# Side-chain requirements of a nanobody modelled against a lactose-specific IIA component

The starting design is a nanobody of 121 residues that sits against a largely helical surface of its target, the lactose-specific IIA component of a phosphotransferase system from Bacillota. All structures and binding outcomes described here are computed rather than measured.

Target sequence: MEGLELICFEIISSVGMARSLYIEAIQEAKVGNFEQAQELIKQGDESFTEGHHSHAKLIQQEAGGEATQMTLLLTHAEDQLMSAEAFKILSQEFMDLYKEIKK

Starting design: QVQLVESGGRLVQTGGSLRLSCAASGDVRSRILQGWFRQAPGKEREFVAAIIVDDGRTYYADSVAGRFTISRDNAKNTVALQMNSLKPEDTAIYYCAATLETGPYWIKKYWGQGTQVTVSS

Here is the predicted structure of the unmutated complex.
């Protein structure tokens, strides 16, 4: 089994990538580059899926009866996952908004 | 292509100090996460330390907390691991890891090749 901290590092890295891509997509949508913004969202979704798969490893370890020790690094991994999920939703909402504004 | 290169590993006595460096070669637009892992012979790779580049928060494995310090040098594009009060248990190959943006929309994880640290009794 992979160690808890390695899984956390993988989560933080993958969802950090996703969050950065979603934020960049919003910036491209802001200037009317909607095709590029959509491509960035697609890449963000790929990285988010990688992070979610890494997070699922923790769920599987707990389902197997091993208690997961709460650490500051795990807490950071969880808050970064939730932050990236928020930007996943917001990036699409901002895309829709800028398309409406620029009609 | 971006590569991570570790340096500074060597033989030191118990109680000694050592500083490892990790440099990124190539064009790096931004750093998101950098860290150090280690692997002793016959053991699984384990986490040592990480730094969240944007806000500077640092995280350490319990086994090294208070003895090791991760830091970065923005001018030299490097990350360092200062290791104090070294113990034989710290003997391992130390790997640098990073999440880097190396081009528009090119954000990836990178691993170094490792540097050997040996702590003798």
């Amino acid at each position: 089994m992979e160690g808890l901290e390695l899984i956390c590092f993988e989560i933080i890295s993958s969802v950090g990538m996703a969050r950065s891509l979603y934020i960049e997509a919003i910036q491209e949508a802001k200037v009317g580059n909607f095709e590029q913004a959509q491509e960035l969202i697609k890449q963000g979704d790929e990285s988010f899926t990688e992070g979610h798969h890494s997070h699922a490893k923790l769920i599987q370890q707990e389902a197997g009866g091993e208690a997961t020790q709460m650490t500051l690094l795990l807490t950071h991994a969880e808050d970064q996952l939730m932050s990236a999920e928020a930007f996943k939703i917001l990036s699409q909402e901002f895309m829709d908004l800028y398309k409406e504004i620029k009609k | 292509q971006v590569q991570l290169v570790e340096s500074g590993g060597r033989l030191v006595q118990t109680g000694g100090s050592l500083r490892l460096s990790c440099a990124a070669s190539g064009d790096v637009r931004s750093r998101i996460l950098q860290g150090w892992f280690r692997q002793a012979p016959g053991k699984e790779r384990e986490f040592v330390a990480a730094i969240i580049v944007d806000d500077g928060r640092t995280y350490y494995a319990d086994s090294v907390a208070g003895r090791f310090t991760i830091s970065r040098d923005n001018a030299k594009n490097t990350v360092a691991l200062q290791m104090n009060s070294l113990k034989p248990e710290d003997t391992a190959i130390y790997y640098c890891a990073a999440t880097l943006e190396t081009g528009p929309y090119w954000i990836k994880k990178y691993w170094g090749q490792g540097t050997q640290v040996t702590v003798s009794s």

Numbering runs sequentially along each chain and follows no antibody scheme. Binder residues Leu33, Phe37, Ala50 and Ala97 surround target Phe9, with Leu33 also reaching Ile12. The framework places Phe37 and Trp111 against target Leu6, and Phe47 against Glu5 and Leu73. In CDR2, Ile52 meets target His76, while Tyr59 covers Leu72 and Leu73. In CDR3, Thr99 and Lys109 lie against target Ser13, Ile107 against Met17, and Tyr105 against Leu21, Glu24 and Leu40.

All mutations are in the binder. Each variant is made from, and compared with, the best design so far, called the working design.

## 1. Gly35Asp and Tyr59Arg

Versus the starting design, the Gly35Asp and Tyr59Arg variant is predicted to be the weaker binder. Gly35 originally grazes target Phe9, and Tyr59 rests on target Leu72 and Leu73. The variant has no reliable modelled placement, but both mutations introduce charge beside nonpolar side chains, where shedding water is probably costly.

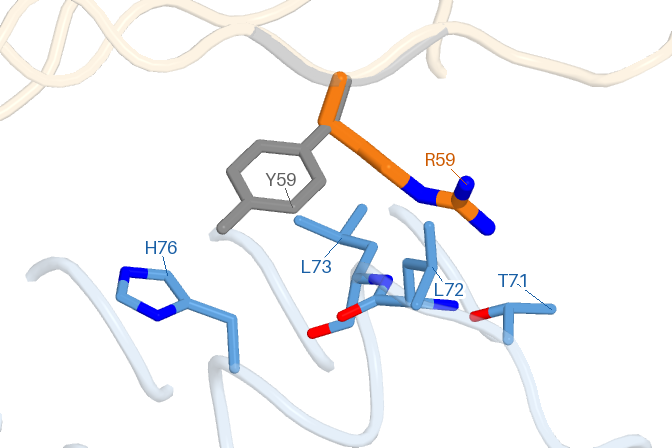
Tyr59Arg is overlaid on the earlier pose near target Leu72, Leu73 and His76, with the old side chain gray, the new one orange and target residues blue. Dashes in these pictures mark polar contacts in a single prediction; a bond that most other predictions lack is treated as absent in the text.

## 2. Leu33Arg and Tyr105Ile

The combination of Leu33Arg and Tyr105Ile is expected to hurt binding. Leu33 offers a hydrocarbon surface to target Phe9 and Ile12, a setting poorly suited to arginine. Isoleucine also lacks the reach of Tyr105 toward target Leu21, Glu24 and Leu40. With the new arrangement uncertain, either mutation could be responsible.

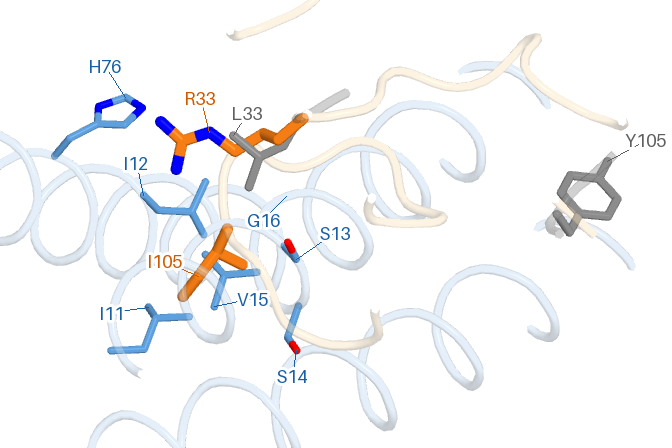
Tyr105Ile and Leu33Arg are superimposed on the earlier pose, with target Ile12, Ser13 and His76.

## 3. Leu33Gly, Tyr105Glu and Ile107Val

With Leu33Gly, Tyr105Glu and Ile107Val in place, predicted binding is weaker than for the working design. Glycine removes a side chain that meets target Phe9, glutamate may repel target Glu24, and valine shortens the residue lying on target Met17. No dependable structure emerges, and the individual effects cannot be separated.

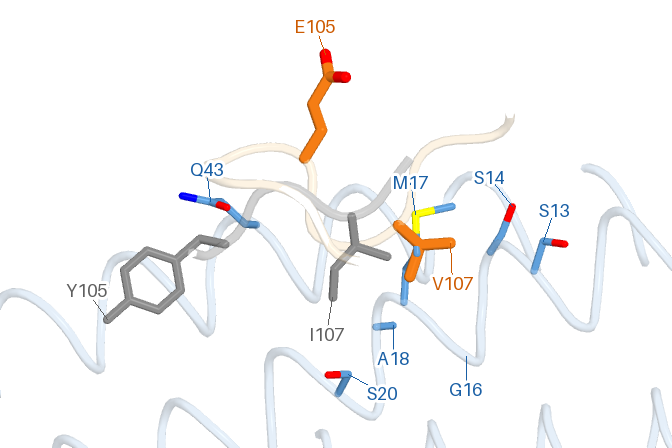
Tyr105Glu and Ile107Val are laid onto the earlier pose, with target Gly16, Met17 and Ser20.

## 4. Thr99Phe and Lys108Leu

Computed binding after Thr99Phe and Lys108Leu is worse than that of the working design. Thr99 forms a hydrogen bond with target Ser13, whereas Lys108 only brushes target Met17. A phenyl ring may be too large for the space that threonine occupies, although the variant's position is too uncertain to confirm crowding.

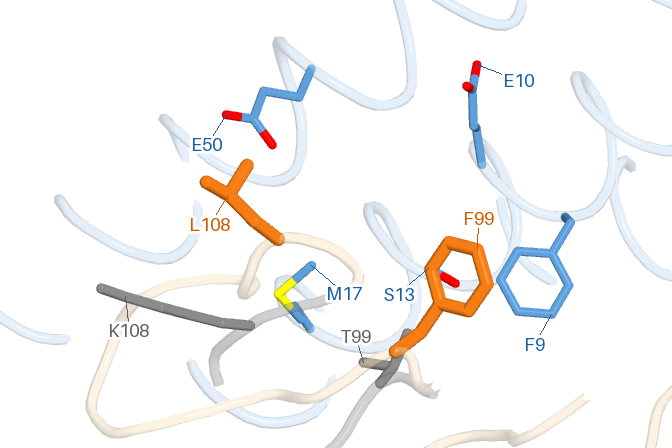
Thr99Phe and Lys108Leu appear on the earlier pose, with target Phe9, Ser13 and Met17.

## 5. Ala98Val and Tyr105Ser

With Ala98Val and Tyr105Ser, the modelled association seems to deteriorate. Ala98 has only marginal contact with target Phe9, so extra bulk there may gain little. Serine is probably too short to replace tyrosine against target Leu21 and Leu40. The new contacts themselves remain unresolved.

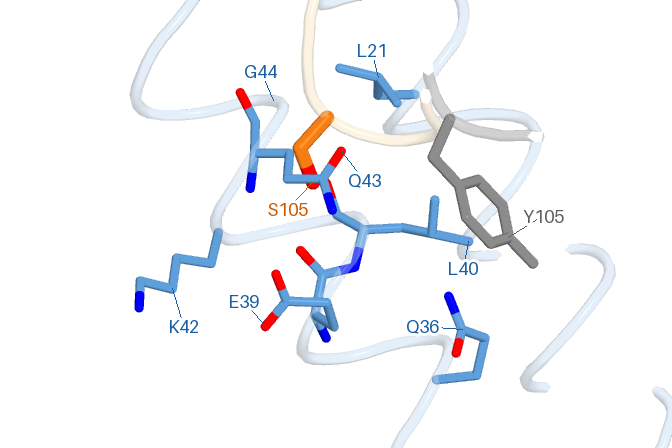
Tyr105Ser is overlaid on the earlier pose, with target Leu21, Leu40 and Gln43.

## 6. Arg57Phe, Ala97Arg and Lys109His

Versus the working design, the Arg57Phe, Ala97Arg and Lys109His variant is predicted to bind more weakly. Beforehand, Arg57 skims target His76, Ala97 abuts target Phe9, and Lys109 meets target Ser13. The variant cannot be placed with confidence. A long, charged residue in alanine's place beside Phe9 is a plausible liability, though it is not tested alone.

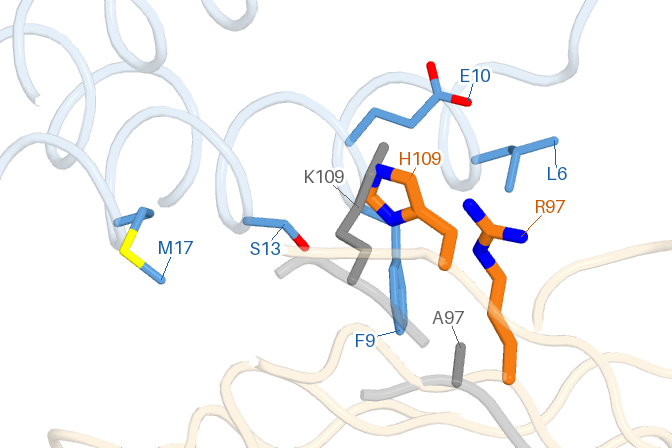
Lys109His and Ala97Arg are shown with target Phe9, Glu10 and Ser13.

## 7. Ala98Tyr and Tyr105Asn

Together, Ala98Tyr and Tyr105Asn are expected to impair binding. One adds a large ring at the margin of target Phe9, and the other removes the ring lying on target Leu21 and Leu40. Crowding and lost nonpolar contact are both possible, but there is no trustworthy geometry to distinguish them.

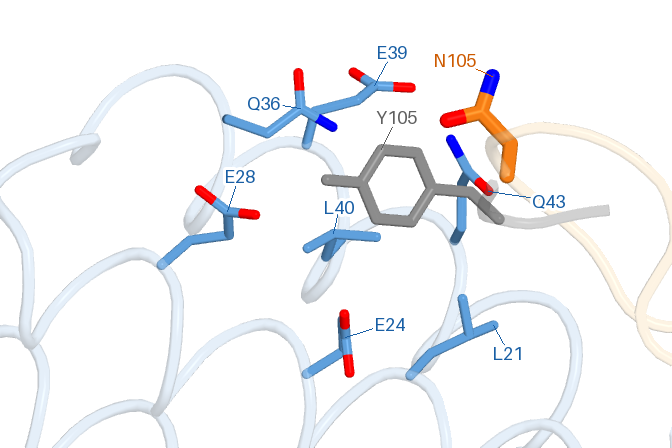
Tyr105Asn is superimposed on the earlier pose, with target Leu21, Glu24 and Leu40.

## 8. Thr99Val and Ile107Val

With Thr99Val and Ile107Val in place, predicted binding is far stronger than for the working design. Val99 gives up threonine's hydrogen bond to target Ser13 but stays against that residue and adds contact with Ile12. Val107 keeps target Met17 and also meets Gly16. Elsewhere, binder Lys108 settles against Met17, and binder Lys109 gains a backbone hydrogen bond with Ser13.

Valine preserves threonine's branched shape while exchanging a hydroxyl for a methyl, which suits a nonpolar neighbour. At position 107, a shorter side chain may let the loop approach the helix where glycine leaves room. Ile107Val also occurs in the unfavorable variant 3, so it does not guarantee a gain, and neither mutation can be credited alone. Both are carried forward.

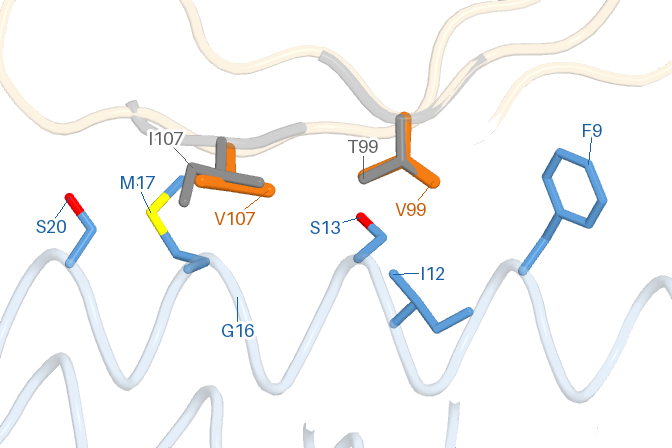
Ile107Val and Thr99Val are shown with target Ile12, Ser13, Gly16 and Met17, the old binder being laid onto the new pose.

## 9. Tyr105Arg and Trp106Leu

Computed binding after Tyr105Arg and Trp106Leu is on par with that of the working design. In that design, Tyr105 now touches target Glu24 and has a backbone hydrogen bond with Ser20. Arg105 instead lies along target Leu21, Glu24 and Leu40 and forms a salt bridge with Glu28. Leu106, however, scarcely reaches target Met17, which tryptophan covered, and binder Lys108 loses its contact there too. Gains and losses may cancel, and the variant is not retained.

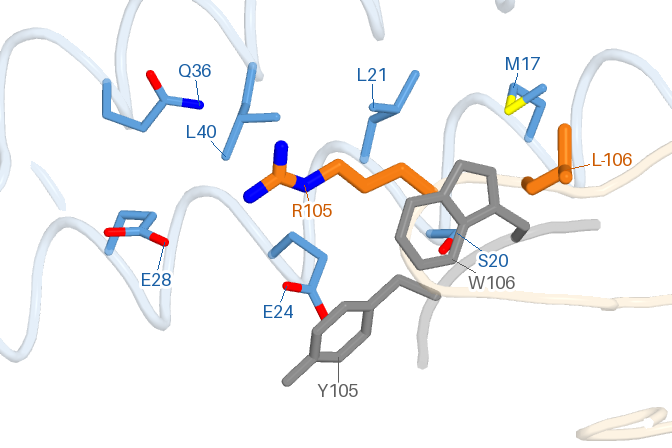
Tyr105Arg and Trp106Leu are shown with target Met17, Leu21, Glu24 and Glu28.

## 10. Leu33Ser and Val107Arg

With Leu33Ser and Val107Arg, the modelled association seems to deteriorate sharply. In the working design, Leu33 contacts target Phe9 and Leu73, and Val107 fits against target Gly16 and Met17. Serine probably leaves the first site underfilled while arginine overfills the second, although no reliable complex supports this reading.

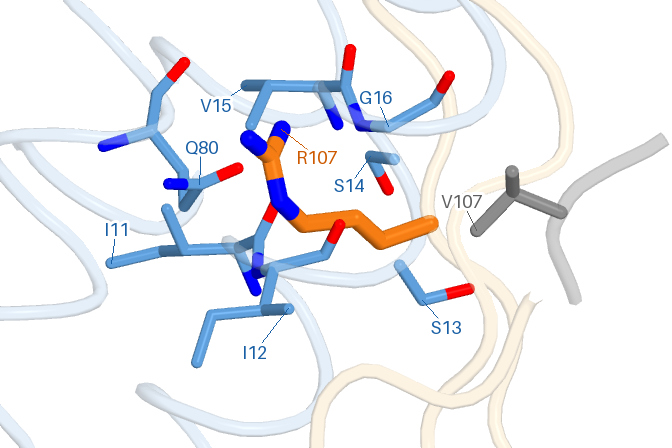
Val107Arg is laid onto the earlier pose, with target Ile12, Ser13 and Gly16.

## 11. Leu33Phe and Arg57Lys

Versus the working design, the Leu33Phe and Arg57Lys variant is predicted to be much the weaker binder. Phe33 retains target Phe9 but loses Leu73, and Lys57 does not maintain arginine's contact with target Leu72. The surroundings of Phe9 also rearrange: binder Phe37 and Ala50 disengage as Lys109 and Trp111 make contact. Binder Lys108 leaves target Met17 as well. The larger ring may disturb the fit around Phe9, suggesting that shape matters alongside hydrophobicity.

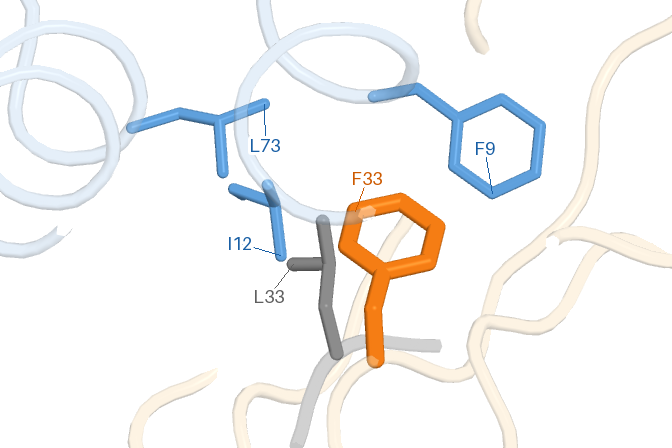
Leu33Phe is shown with target Phe9, Ile12 and Leu73.

## 12. Gly35Trp and Ala98Ser

The pairing of Gly35Trp and Ala98Ser is expected to hurt binding severely. Both original residues lie just within reach of target Phe9. Glycine may be valuable for the space it leaves, which tryptophan would fill. The variant's placement is uncertain, however, and a contribution from serine cannot be excluded.

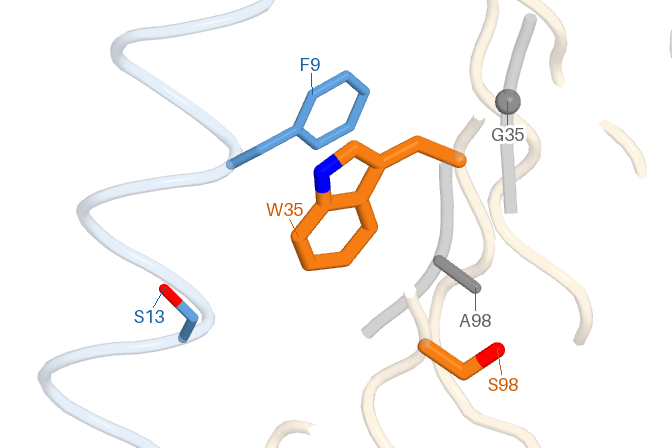
Gly35Trp and Ala98Ser are shown with target Phe9 and Ser13.

## 13. Ile32Gly and Leu33Arg

With Ile32Gly and Leu33Arg in place, predicted binding is far weaker than for the working design. Ile32 only grazes target Ile12, but glycine could loosen CDR1. Arginine again introduces charge where Leu33 meets nonpolar target residues, here Phe9 and Leu73. The outcome agrees with variant 2, and the new contacts are similarly undetermined.

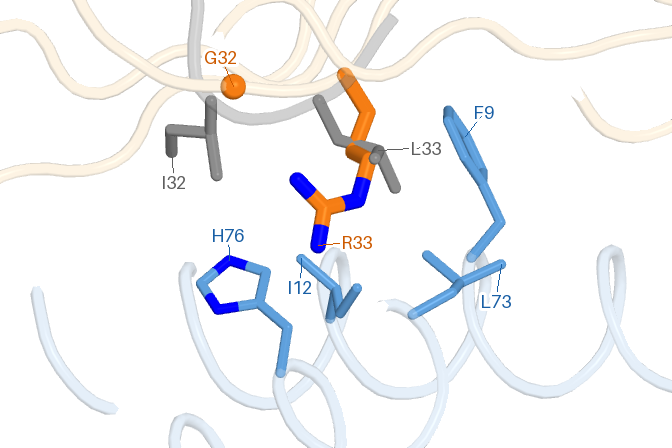
Leu33Arg and Ile32Gly are shown with target Phe9, Ile12 and Leu73.

## 14. Gly35Arg and Val107Ser

Computed binding after Gly35Arg and Val107Ser is much worse than that of the working design. Arginine adds bulk and charge beside target Phe9, while serine reduces the nonpolar surface offered to target Gly16 and Met17. No convincing arrangement results. Acidic, aromatic and basic replacements of Gly35 all accompany losses, consistent with a need for space, though each comes with another mutation.

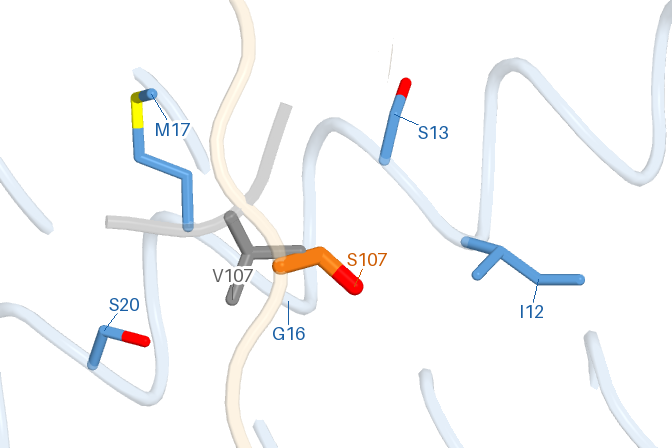
Val107Ser is shown with target Ser13, Gly16 and Met17.

## 15. Glu101Arg and Tyr105Arg

With Glu101Arg and Tyr105Arg, the modelled association seems to improve. Arg105 preserves the backbone hydrogen bond with target Ser20 and forms a salt bridge with Glu24, which tyrosine merely touched. Glu101 has no persistent partner, and its replacement lies near the like charge of target Arg19, so the contacts at that position do not explain a gain. Binder Lys109 also loses its backbone hydrogen bond with target Ser13.

The new salt bridge may outweigh these costs. Unlike variant 9, this one keeps Trp106, but the two also differ at position 101, so the cause is not isolated. Both mutations enter the working design.

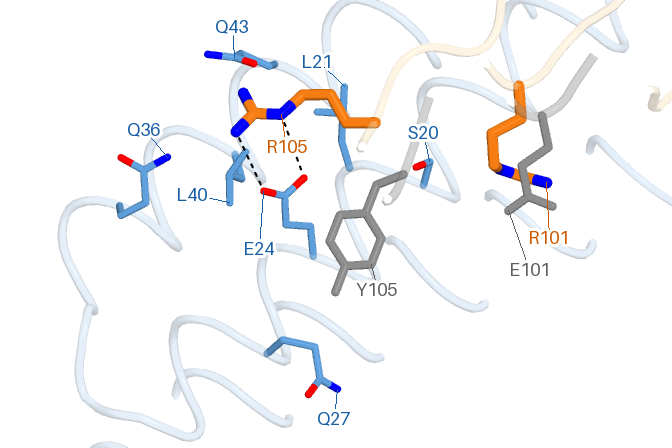
Tyr105Arg and Glu101Arg are shown with target Ser20, Leu21 and Glu24.

## 16. Arg57Ile, Tyr59Phe and Lys109Leu

Versus the working design, the Arg57Ile, Tyr59Phe and Lys109Leu variant is predicted to be the stronger binder. Arg57 by now only brushes target Leu72 and His76, whereas Ile57 rests against Leu72. Phe59 keeps tyrosine's contacts with target Leu72 and Leu73 without the hydroxyl. Lys109 forms a salt bridge with target Glu10 in the working design, and Leu109 trades this for contact with Phe9. Better matching of nonpolar surfaces plausibly compensates for the lost charge pair. All three mutations are retained, with their separate contributions unknown.

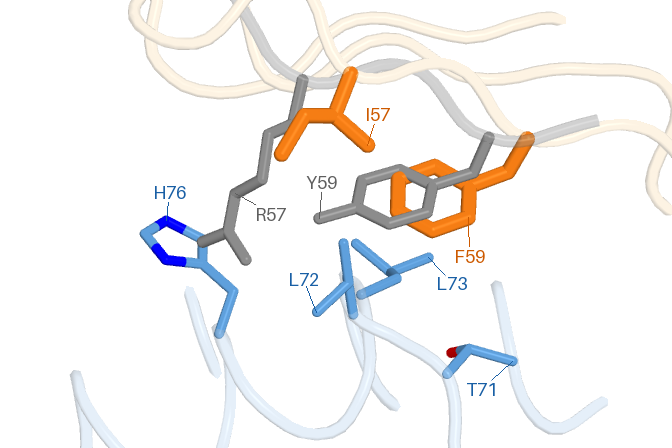
Tyr59Phe and Arg57Ile are shown with target Leu72, Leu73 and His76.

## The resulting design and the target's preferences

The best design overall is variant 16, which carries Arg57Ile, Tyr59Phe, Thr99Val, Glu101Arg, Tyr105Arg, Ile107Val and Lys109Leu. It is predicted to bind far better than the starting design, with moderate confidence in the modelled interface.

Final design: QVQLVESGGRLVQTGGSLRLSCAASGDVRSRILQGWFRQAPGKEREFVAAIIVDDGITFYADSVAGRFTISRDNAKNTVALQMNSLKPEDTAIYYCAAVLRTGPRWVKLYWGQGTQVTVSS

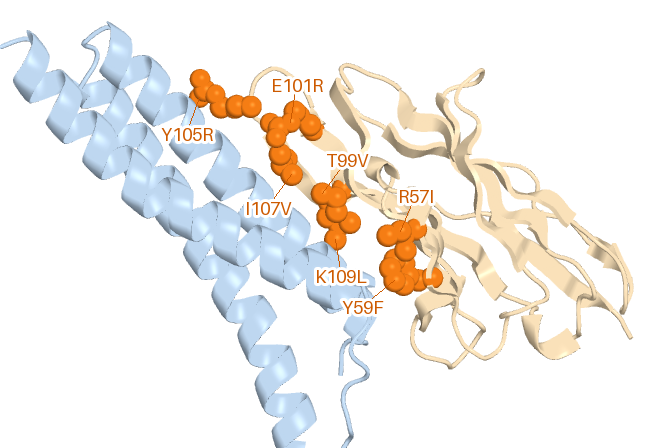
The whole final complex is shown with the target pale blue, the binder pale orange and side chains that differ from the start as orange spheres.

The predictions favor a closely fitted, nonpolar enclosure for target Phe9, formed by binder Leu33, Phe37, Ala50, Ala97, Val99 and Leu109, with Gly35 apparently leaving room. Beside it, binder Phe37 and Trp111 cover target Leu6. Hydrophobic side chains at binder positions 52, 57 and 59 suit the patch around target Leu72 and Leu73. Along the helix, the favored combination is compact valines at 99 and 107, Trp106 against target Met17, and Arg105 within reach of target Glu24. Arg101 is retained without evidence of a favorable contact of its own.

The predictions disfavor variants that put bulk or charge at positions 35 and 97, exchange Leu33 for a tiny, charged or aromatic residue, place a ring at 99, or make 107 polar or charged. Variants that replace Ala98 or shorten residue 105 also fare poorly. Because every variant combines mutations, these preferences are inferences, but together they point to nonpolar side chains sized to fit the centre of the interface, with complementary charge at its edge.